Scientist: The target is a tetratricopeptide repeat protein from Cellvibrionaceae.

Target sequence: MELKILIEEADRFYKLGLLSDAEGKYRKIIEKYPDYYEAWLKMGNIFIRTDQLDAAVLAYETCTAQAPEDVRCWNNLALARVKQGVHTLDNGKSKVLVGTQAYMDLDEFQVKLIKILSSE

Starting binder: MSELLEAQKEAIEKTDNPELARAKLEKALSERSKYAYEARKNGKKLSPEDEEFMILLNEMIMYADDYLMRR

Computed backbone of the complex, before any changes:
């Protein structure tokens, strides 16, 4: 009963786009119900939305550790790591001059990674 | 709600500038979030209409993010 109420409240904030409030509510769920791995899944989703990719990966990794049979944890972890790759290529592109072959090669590979993210 | 959401998804797909559409949605949600925060501080609940609108804005932003990734 109490867990269901906490979940409904956290999910409500998430649906409203009040992501900081939602994160706080999901953290409260984890503190009281450490086995409720779906809170880690939701926190990972929040971190993706707020461009905190390293935090998202850690949340999804915790999700996979607690529920290795849940495909959502694995799929979201994989997608988060591909997004980290996209950011790595952004960093690489910032180190070379626009219009050079090096820039264009990095950009071309990045486009391929982005297509993978959108095809799923 | 779902009829309005589907119409807005179509509008995102038809615009010449989906990045600007997403930015306008983000700004709108940000303003509503400030209002929601102030209401909660005063012990008030958002009206059902205000909540539905925020949910719509949030879902439209999520759709716009997915659309921009695909294009």
């Amino acid at each position: 009963m109490e867990l269901k109420i906490l979940i409904e409240e956290a999910d409500r904030f998430y649906k409203l786009g009040l992501l900081s409030d939602a994160e706080g509510k999901y953290r409260k769920i984890i503190e009281k119900y450490p086995d409720y791995y779906e809170a880690w899944l939701k926190m990972g989703n929040i971190f993706i939305r707020t461009d905190q990719l390293d935090a998202a990966v850690l949340a999804y990794e915790t999700c996979t550790a607690q529920a290795p049979e849940d495909v959502r944890c694995w799929n979201n972890l994989a997608l988060a790591r591909v997004k980290q790759g996209v950011h790595t290529l952004d960093n690489g592109k910032s180190k070379v001059l626009v219009g050079t072959q090096a820039y264009m090669d990095l950009d071309e590979f990045q486009v391929k990674l982005i297509k993978i993210l959108s095809s799923e | 709600m779902s009829e309005l959401l589907e119409a807005q998804k179509e509008a995102i797909e038809k615009t010449d500038n989906p990045e600007l559409a997403r930015a306008k949605l983000e700004k709108a949600l940000s303003e509503r979030s400030k209002y929601a925060y102030e209401a909660r501080k005063n012990g008030k609940k958002l009206s059902p209409e205000d909540e539905e609108f925020m949910i719509l804005l949030n879902e439209m932003i999520m759709y716009a993010d997915d659309y921009l990734m695909r294009r």

All structures and effects here are computed, with no experimental confirmation.

How does p.Leu29Ile/p.Ser33Tyr/p.Arg40Met compare with the starting binder, our first baseline?

Colleague: It probably underperforms, and cannot be placed reliably. Binder Leu29 and Ser33 only graze the target, whereas Arg40 lies against target Phe13 and pairs with Asp21. Methionine cannot form that salt bridge, though any of the three changes could be responsible.

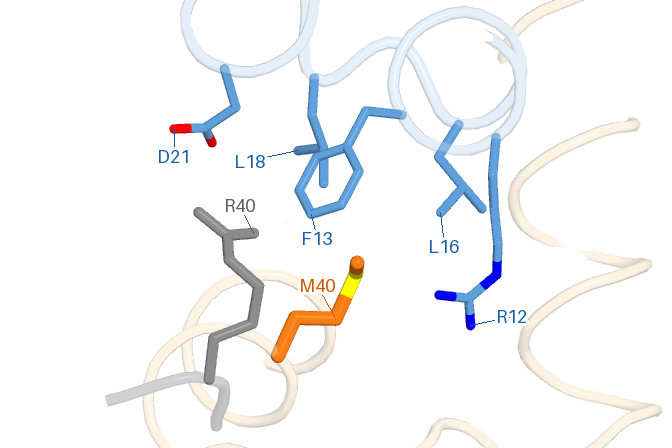
The binder's p.Arg40Met near target Phe13 and Asp21, with the old side chain gray, the new orange and target residues blue. The close-ups each come from a single predicted structure, whose polar contacts are dashed; some don't hold up in repeat predictions, and the text doesn't count them.

Scientist: Does p.Glu51Ile strengthen binding?

Colleague: No, predicted binding weakens. Glu51, on the binder's third helix, bridges to target Arg12 and touches Leu16. Isoleucine removes the charge, and no dependable pose emerges.

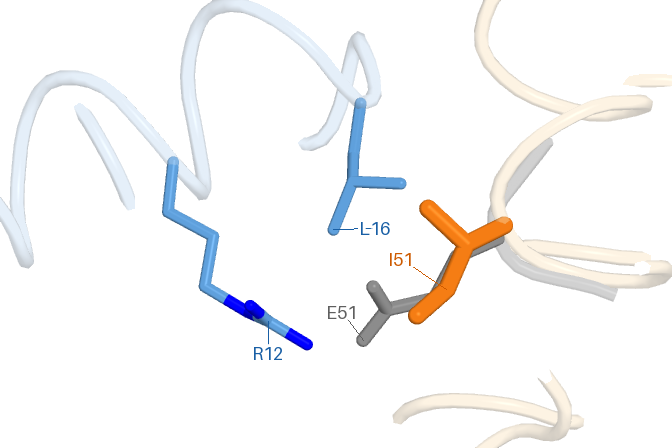
p.Glu51Ile near target Arg12 and Leu16.

Scientist: After p.Ala11Ile/p.Ser33Glu/p.Met62Asp, how well does it bind?

Colleague: Probably less well, with an uncertain pose. Binder Ala11 has no steady contact, Ser33 skims target Leu18, and Met62 skims target Arg49. Such marginal contacts don't explain the loss.

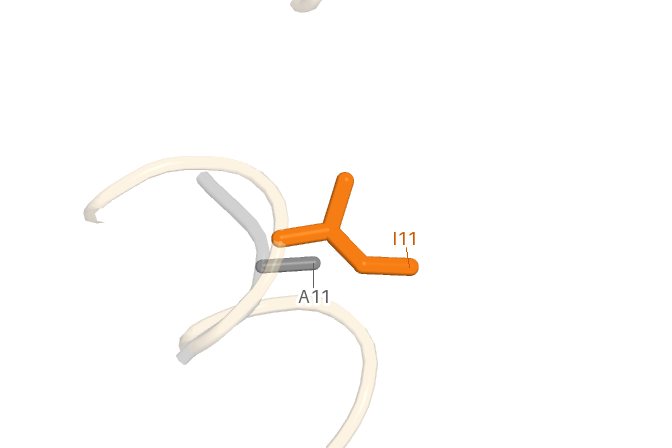
p.Ala11Ile overlaid on the earlier pose, with no target residue nearby.

Scientist: Evaluate p.Glu51Trp against the baseline.

Colleague: It likely falls short, again without a trustworthy pose. Two different hydrophobic replacements now fare worse, suggesting that the charge pairing with target Arg12 matters more than extra surface beside Leu16.

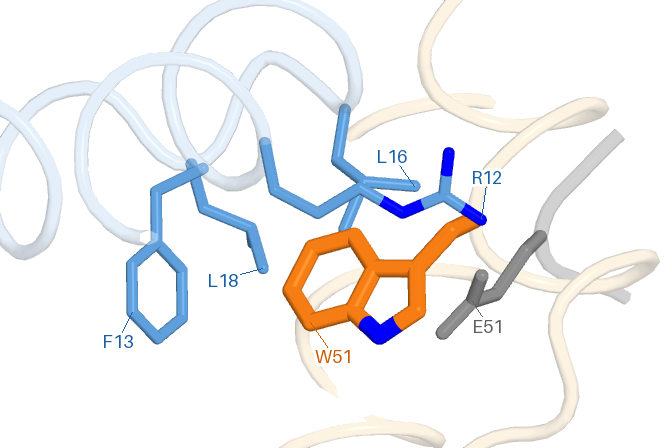
p.Glu51Trp near target Arg12 and Leu16.

Scientist: Does p.Asn17Asp tighten the hold?

Colleague: No, predicted binding stays roughly level, although the pose is doubtful. This binder loop residue has no regular target partner to begin with.

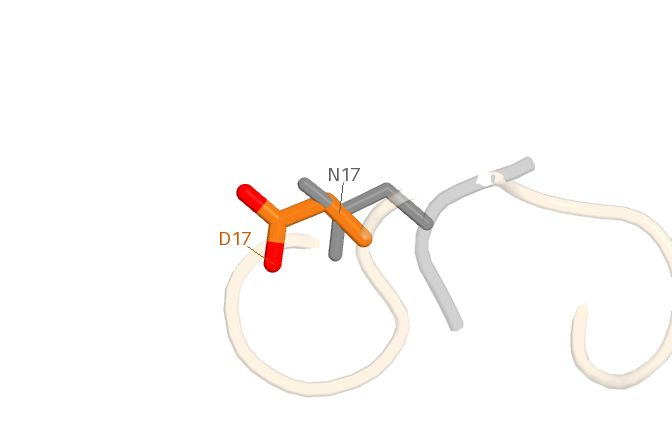
p.Asn17Asp, with no target residue nearby.

Scientist: How well does it bind after p.Ala36Glu?

Colleague: Probably far better. Ala36, on the binder's second helix, hardly reaches target Leu18. Glutamate rests against that leucine and forms a salt bridge with target Arg12, so both its length and charge seem useful. Binder Met62 also settles against target Arg49, while binder Arg22 no longer crowds that like charge. This becomes the baseline.

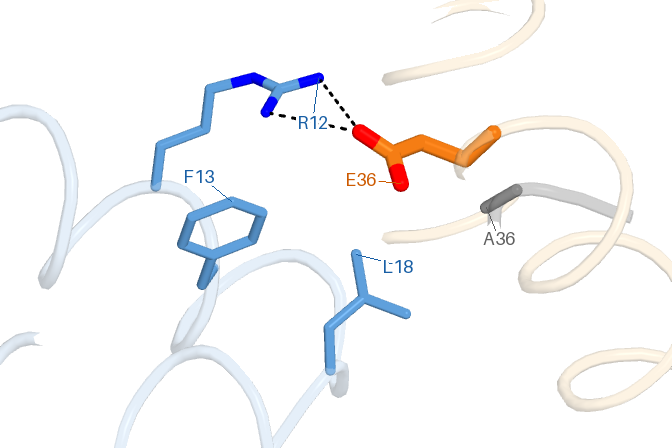
p.Ala36Glu near target Arg12 and Leu18.

Scientist: How does p.Met69Trp compare?

Colleague: It probably matches the baseline. Near the end of the binder's third helix, methionine touches target Ile114 and Leu117, while tryptophan touches Lys83 and Leu117. That looks like an even trade, and Met69 stays.

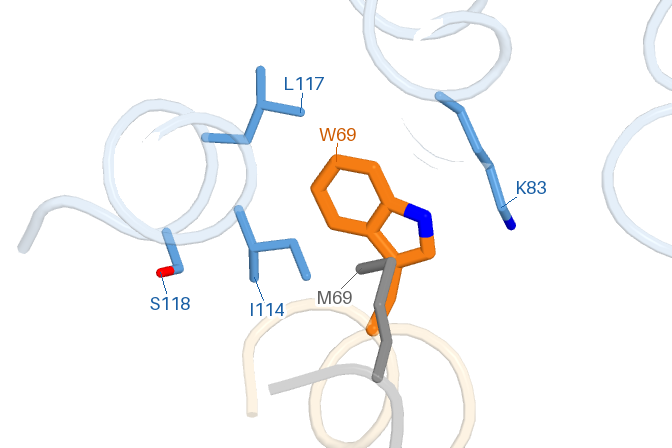
p.Met69Trp near target Lys83, Ile114 and Leu117.

Scientist: Does p.Lys44Tyr strengthen binding?

Colleague: No, it is expected to weaken it. The binder's loop lysine has no steady contact, whereas tyrosine nestles against target Phe13 and Leu18 and hydrogen-bonds to Asp21 and the Arg12 backbone. But binder Glu36 loses its salt bridge, and binder Arg40 leaves Phe13. Binder Arg32 gains a backbone hydrogen bond to target Gly17 but approaches the positive Arg49. Those costs may outweigh the gains.

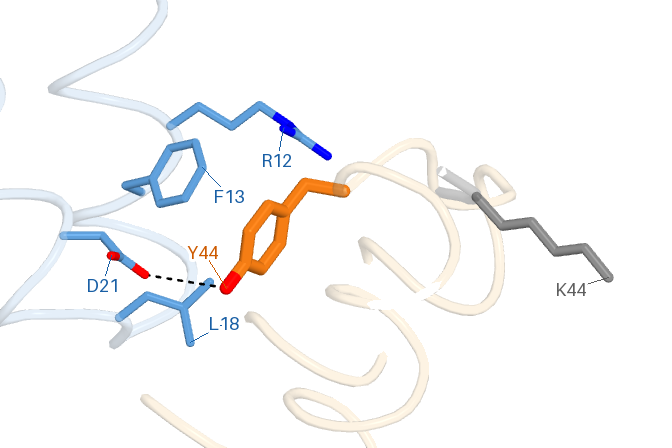
p.Lys44Tyr near target Arg12, Phe13, Leu18 and Asp21.

Scientist: And how well after p.Glu19Asp/p.Lys44Tyr/p.Met62His?

Colleague: Probably far less well. Tyr44 brings the same gains and losses, including the repulsion at target Arg49. Binder position 19 remains out of contact, and His62 meets Arg49 as methionine does, so the contacts leave the steeper drop unexplained.

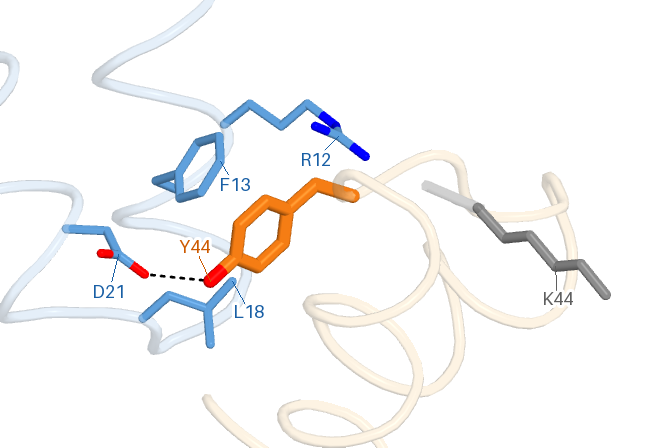
p.Lys44Tyr near target Arg12, Phe13, Leu18 and Asp21.

Scientist: Evaluate p.Arg32His/p.Phe53Met/p.Met69Trp.

Colleague: It probably outperforms the baseline. Binder positions 32 and 53 lack steady contacts before and after. Trp69 gives up target Ile114 but spans Lys83, Leu117 and now Val86, a surface suited to a broad ring. Since tryptophan alone makes little difference, the gain belongs to the combination. All three carry forward.

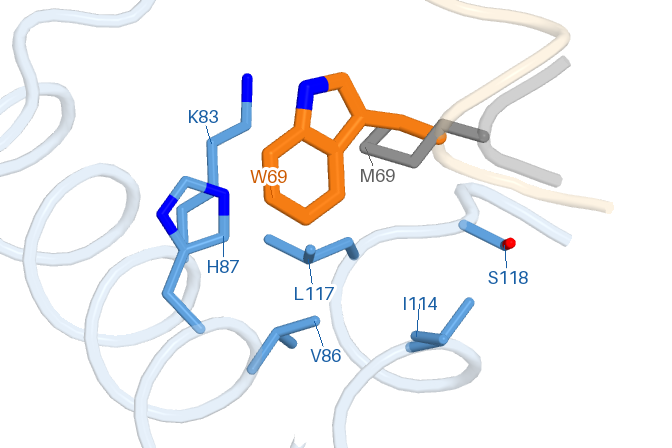
p.Met69Trp near target Lys83, Val86 and Leu117.

Scientist: Does p.Leu29Gln/p.Glu36Trp/p.Arg70Glu improve the grip?

Colleague: No, modelled binding is much weaker. Trp36 merely brushes target Leu16, giving up glutamate's contacts with Arg12 and Leu18. Binder position 29 loosens from target Gly17, while position 70 still touches Ser118. Binder Tyr37 picks up target Asp21 as Arg40 loses it. The two lost salt bridges are plausible causes.

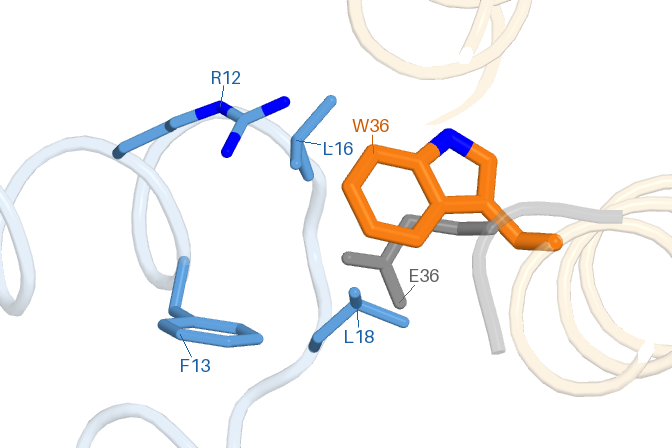
p.Glu36Trp near target Arg12, Leu16 and Leu18.

Scientist: How well does it bind after p.Glu36Ala alone?

Colleague: Probably far worse. Alanine reaches neither target Arg12 nor Leu18, and binder Trp69 slips off target Val86. New contacts from binder Arg70 to target Ser118 and Glu120 apparently cannot compensate. This reversal isolates the value of Glu36.

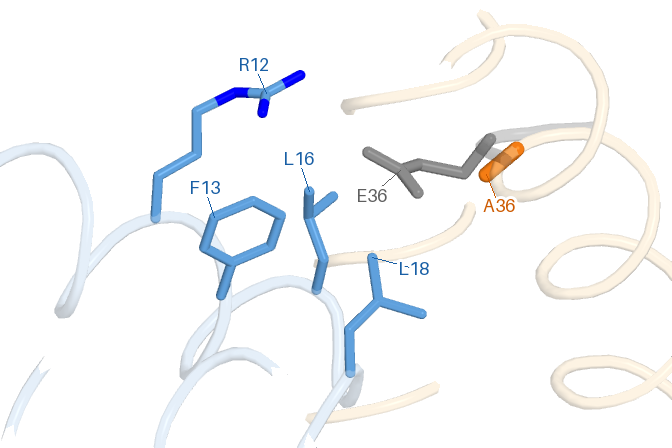
p.Glu36Ala near target Arg12 and Leu18.

Scientist: How does p.Glu36Leu/p.Met54Leu/p.Arg71Lys measure up?

Colleague: It likely falls far below the baseline, with no settled pose. Leucine cannot pair with target Arg12, and the change at binder position 54 alters the side chain covering target Leu16 and Leu18. The terminal Arg71 has no steady contact to lose. Losing Glu36 could be enough.

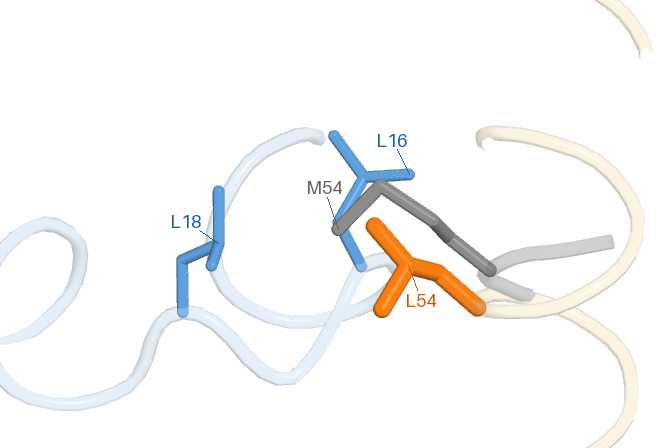
p.Met54Leu near target Leu16 and Leu18.

Scientist: Does p.Arg40Lys/p.Asn58Ala/p.Met62Tyr strengthen binding?

Colleague: No, predicted binding drops sharply and the placement is unreliable. Binder Asn58 hydrogen-bonds to the target backbone at Tyr14 and Lys15, and to Arg49, which alanine's side chain cannot do. The other changes alter residues touching target Phe13, Asp21 and Arg49, so the blame may be shared.

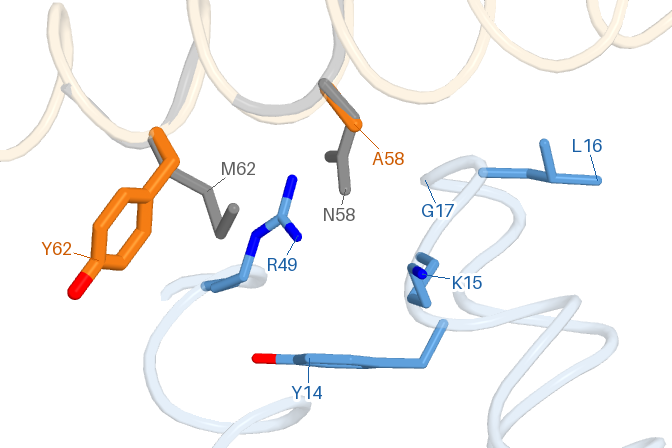
p.Asn58Ala/p.Met62Tyr overlaid on the earlier pose, near target Tyr14, Lys15 and Arg49.

Scientist: How well after p.Glu36Gln/p.Ile55Leu/p.Asn58His?

Colleague: Probably much less well, and the pose is unresolved. Glutamine lacks the charge for target Arg12, leucine reshapes the contact with target Lys15 and Leu16, and histidine may not reproduce asparagine's hydrogen-bond geometry. Their effects can't be separated.

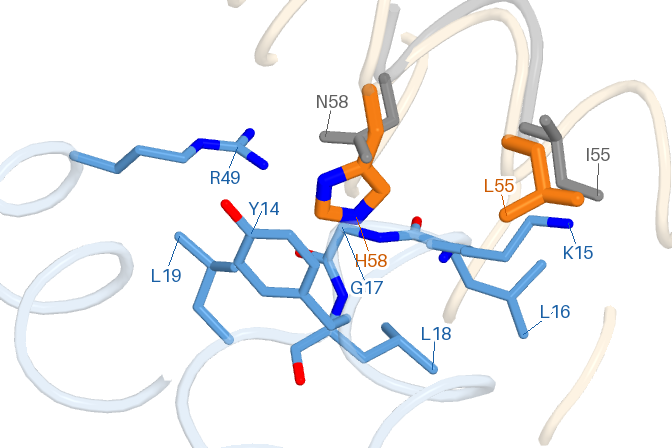
p.Ile55Leu/p.Asn58His overlaid on the earlier pose, near target Tyr14, Lys15, Leu16 and Arg49.

Scientist: Evaluate p.Met54Thr.

Colleague: It probably underperforms by a wide margin, leaving no convincing pose. Methionine's long, flexible side chain covers target Leu16 and Leu18. Threonine is presumably too short and polar for that greasy patch.

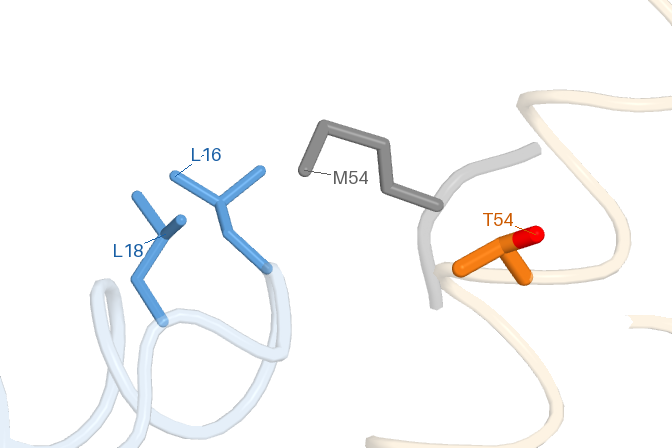
p.Met54Thr near target Leu16 and Leu18.

Scientist: Does p.Arg40Ile make it hold more tightly?

Colleague: No, computed binding is far weaker. Isoleucine keeps target Phe13 and adds Leu16 and Leu18, but cannot pair with Asp21. Binder Glu36 and Glu51 both lose target Arg12 too. Binder Tyr37 finds target Asp21 and binder Asp65 finds target Arg49, yet the three lost salt bridges seem to matter more.

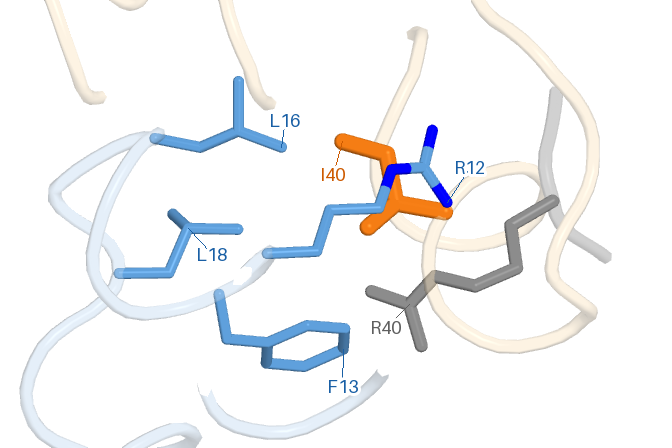
p.Arg40Ile near target Phe13, Leu16 and Leu18.

Scientist: How well does it bind after p.Ala11Ile/p.Lys44Tyr/p.Met62His?

Colleague: Probably better, and it becomes the baseline. Ile11 makes no steady contact, and His62 keeps target Arg49. Tyr44 again engages target Arg12, Phe13, Leu18 and Asp21, and binder Leu46 reaches target Leu16, while Glu36 loses its salt bridge and Arg40 leaves Phe13. Binder position 32, however, is now histidine. It takes over target Gly17 from Leu29 and hydrogen-bonds to the Leu16 backbone, without arginine's repulsion of Arg49. That may explain why tyrosine fits here, though no round isolates the cause.

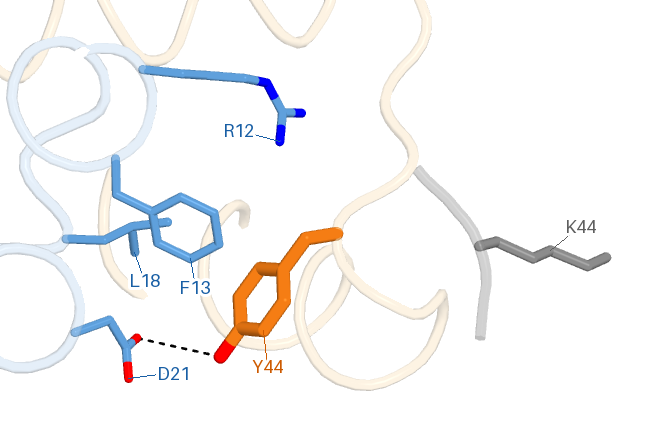
p.Lys44Tyr near target Arg12, Phe13, Leu18 and Asp21.

Scientist: Which design is best overall?

Colleague: That one, with a confidently modelled interface and far better predicted binding than the start. It carries p.Ala11Ile/p.Arg32His/p.Ala36Glu/p.Lys44Tyr/p.Phe53Met/p.Met62His/p.Met69Trp.

Final sequence: MSELLEAQKEIIEKTDNPELARAKLEKALSEHSKYEYEARKNGYKLSPEDEEMMILLNEMIHYADDYLWRR

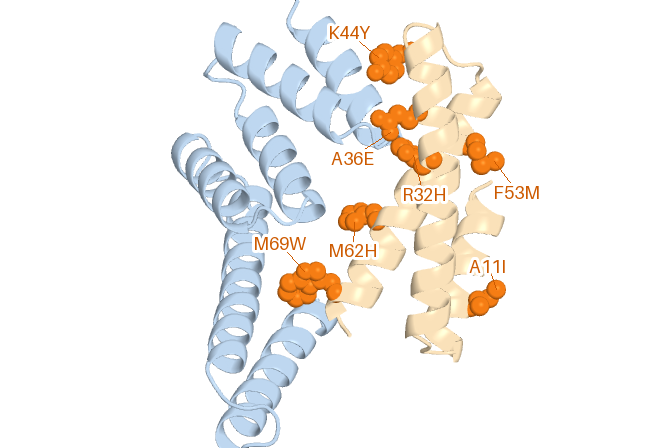
The final complex, with the target pale blue, the binder pale orange and side chains that differ from the start as orange spheres.

Scientist: So what does this target want from a binder?

Colleague: The predictions favor hydrophobic cover over target Leu16 and Leu18, surrounded by polar partners. On the binder, that means a long nonpolar Met54, flanked by Ile55, and an acidic Glu51 facing target Arg12. Glu36 gives the clearest single gain, although it finally keeps only its Leu18 contact. Asn58 supplies a compact amide for the target's backbone and Arg49, and Trp69 covers a second patch around target Val86 and Leu117. Tyr44 suits target Phe13 and Asp21, but is favored only in a combination that includes His32.

They disfavor swapping the charges at binder positions 36, 40 and 51 for hydrophobic groups, putting a short polar residue at 54 and, more tentatively, replacing Asn58 or bringing an arginine close to target Arg49.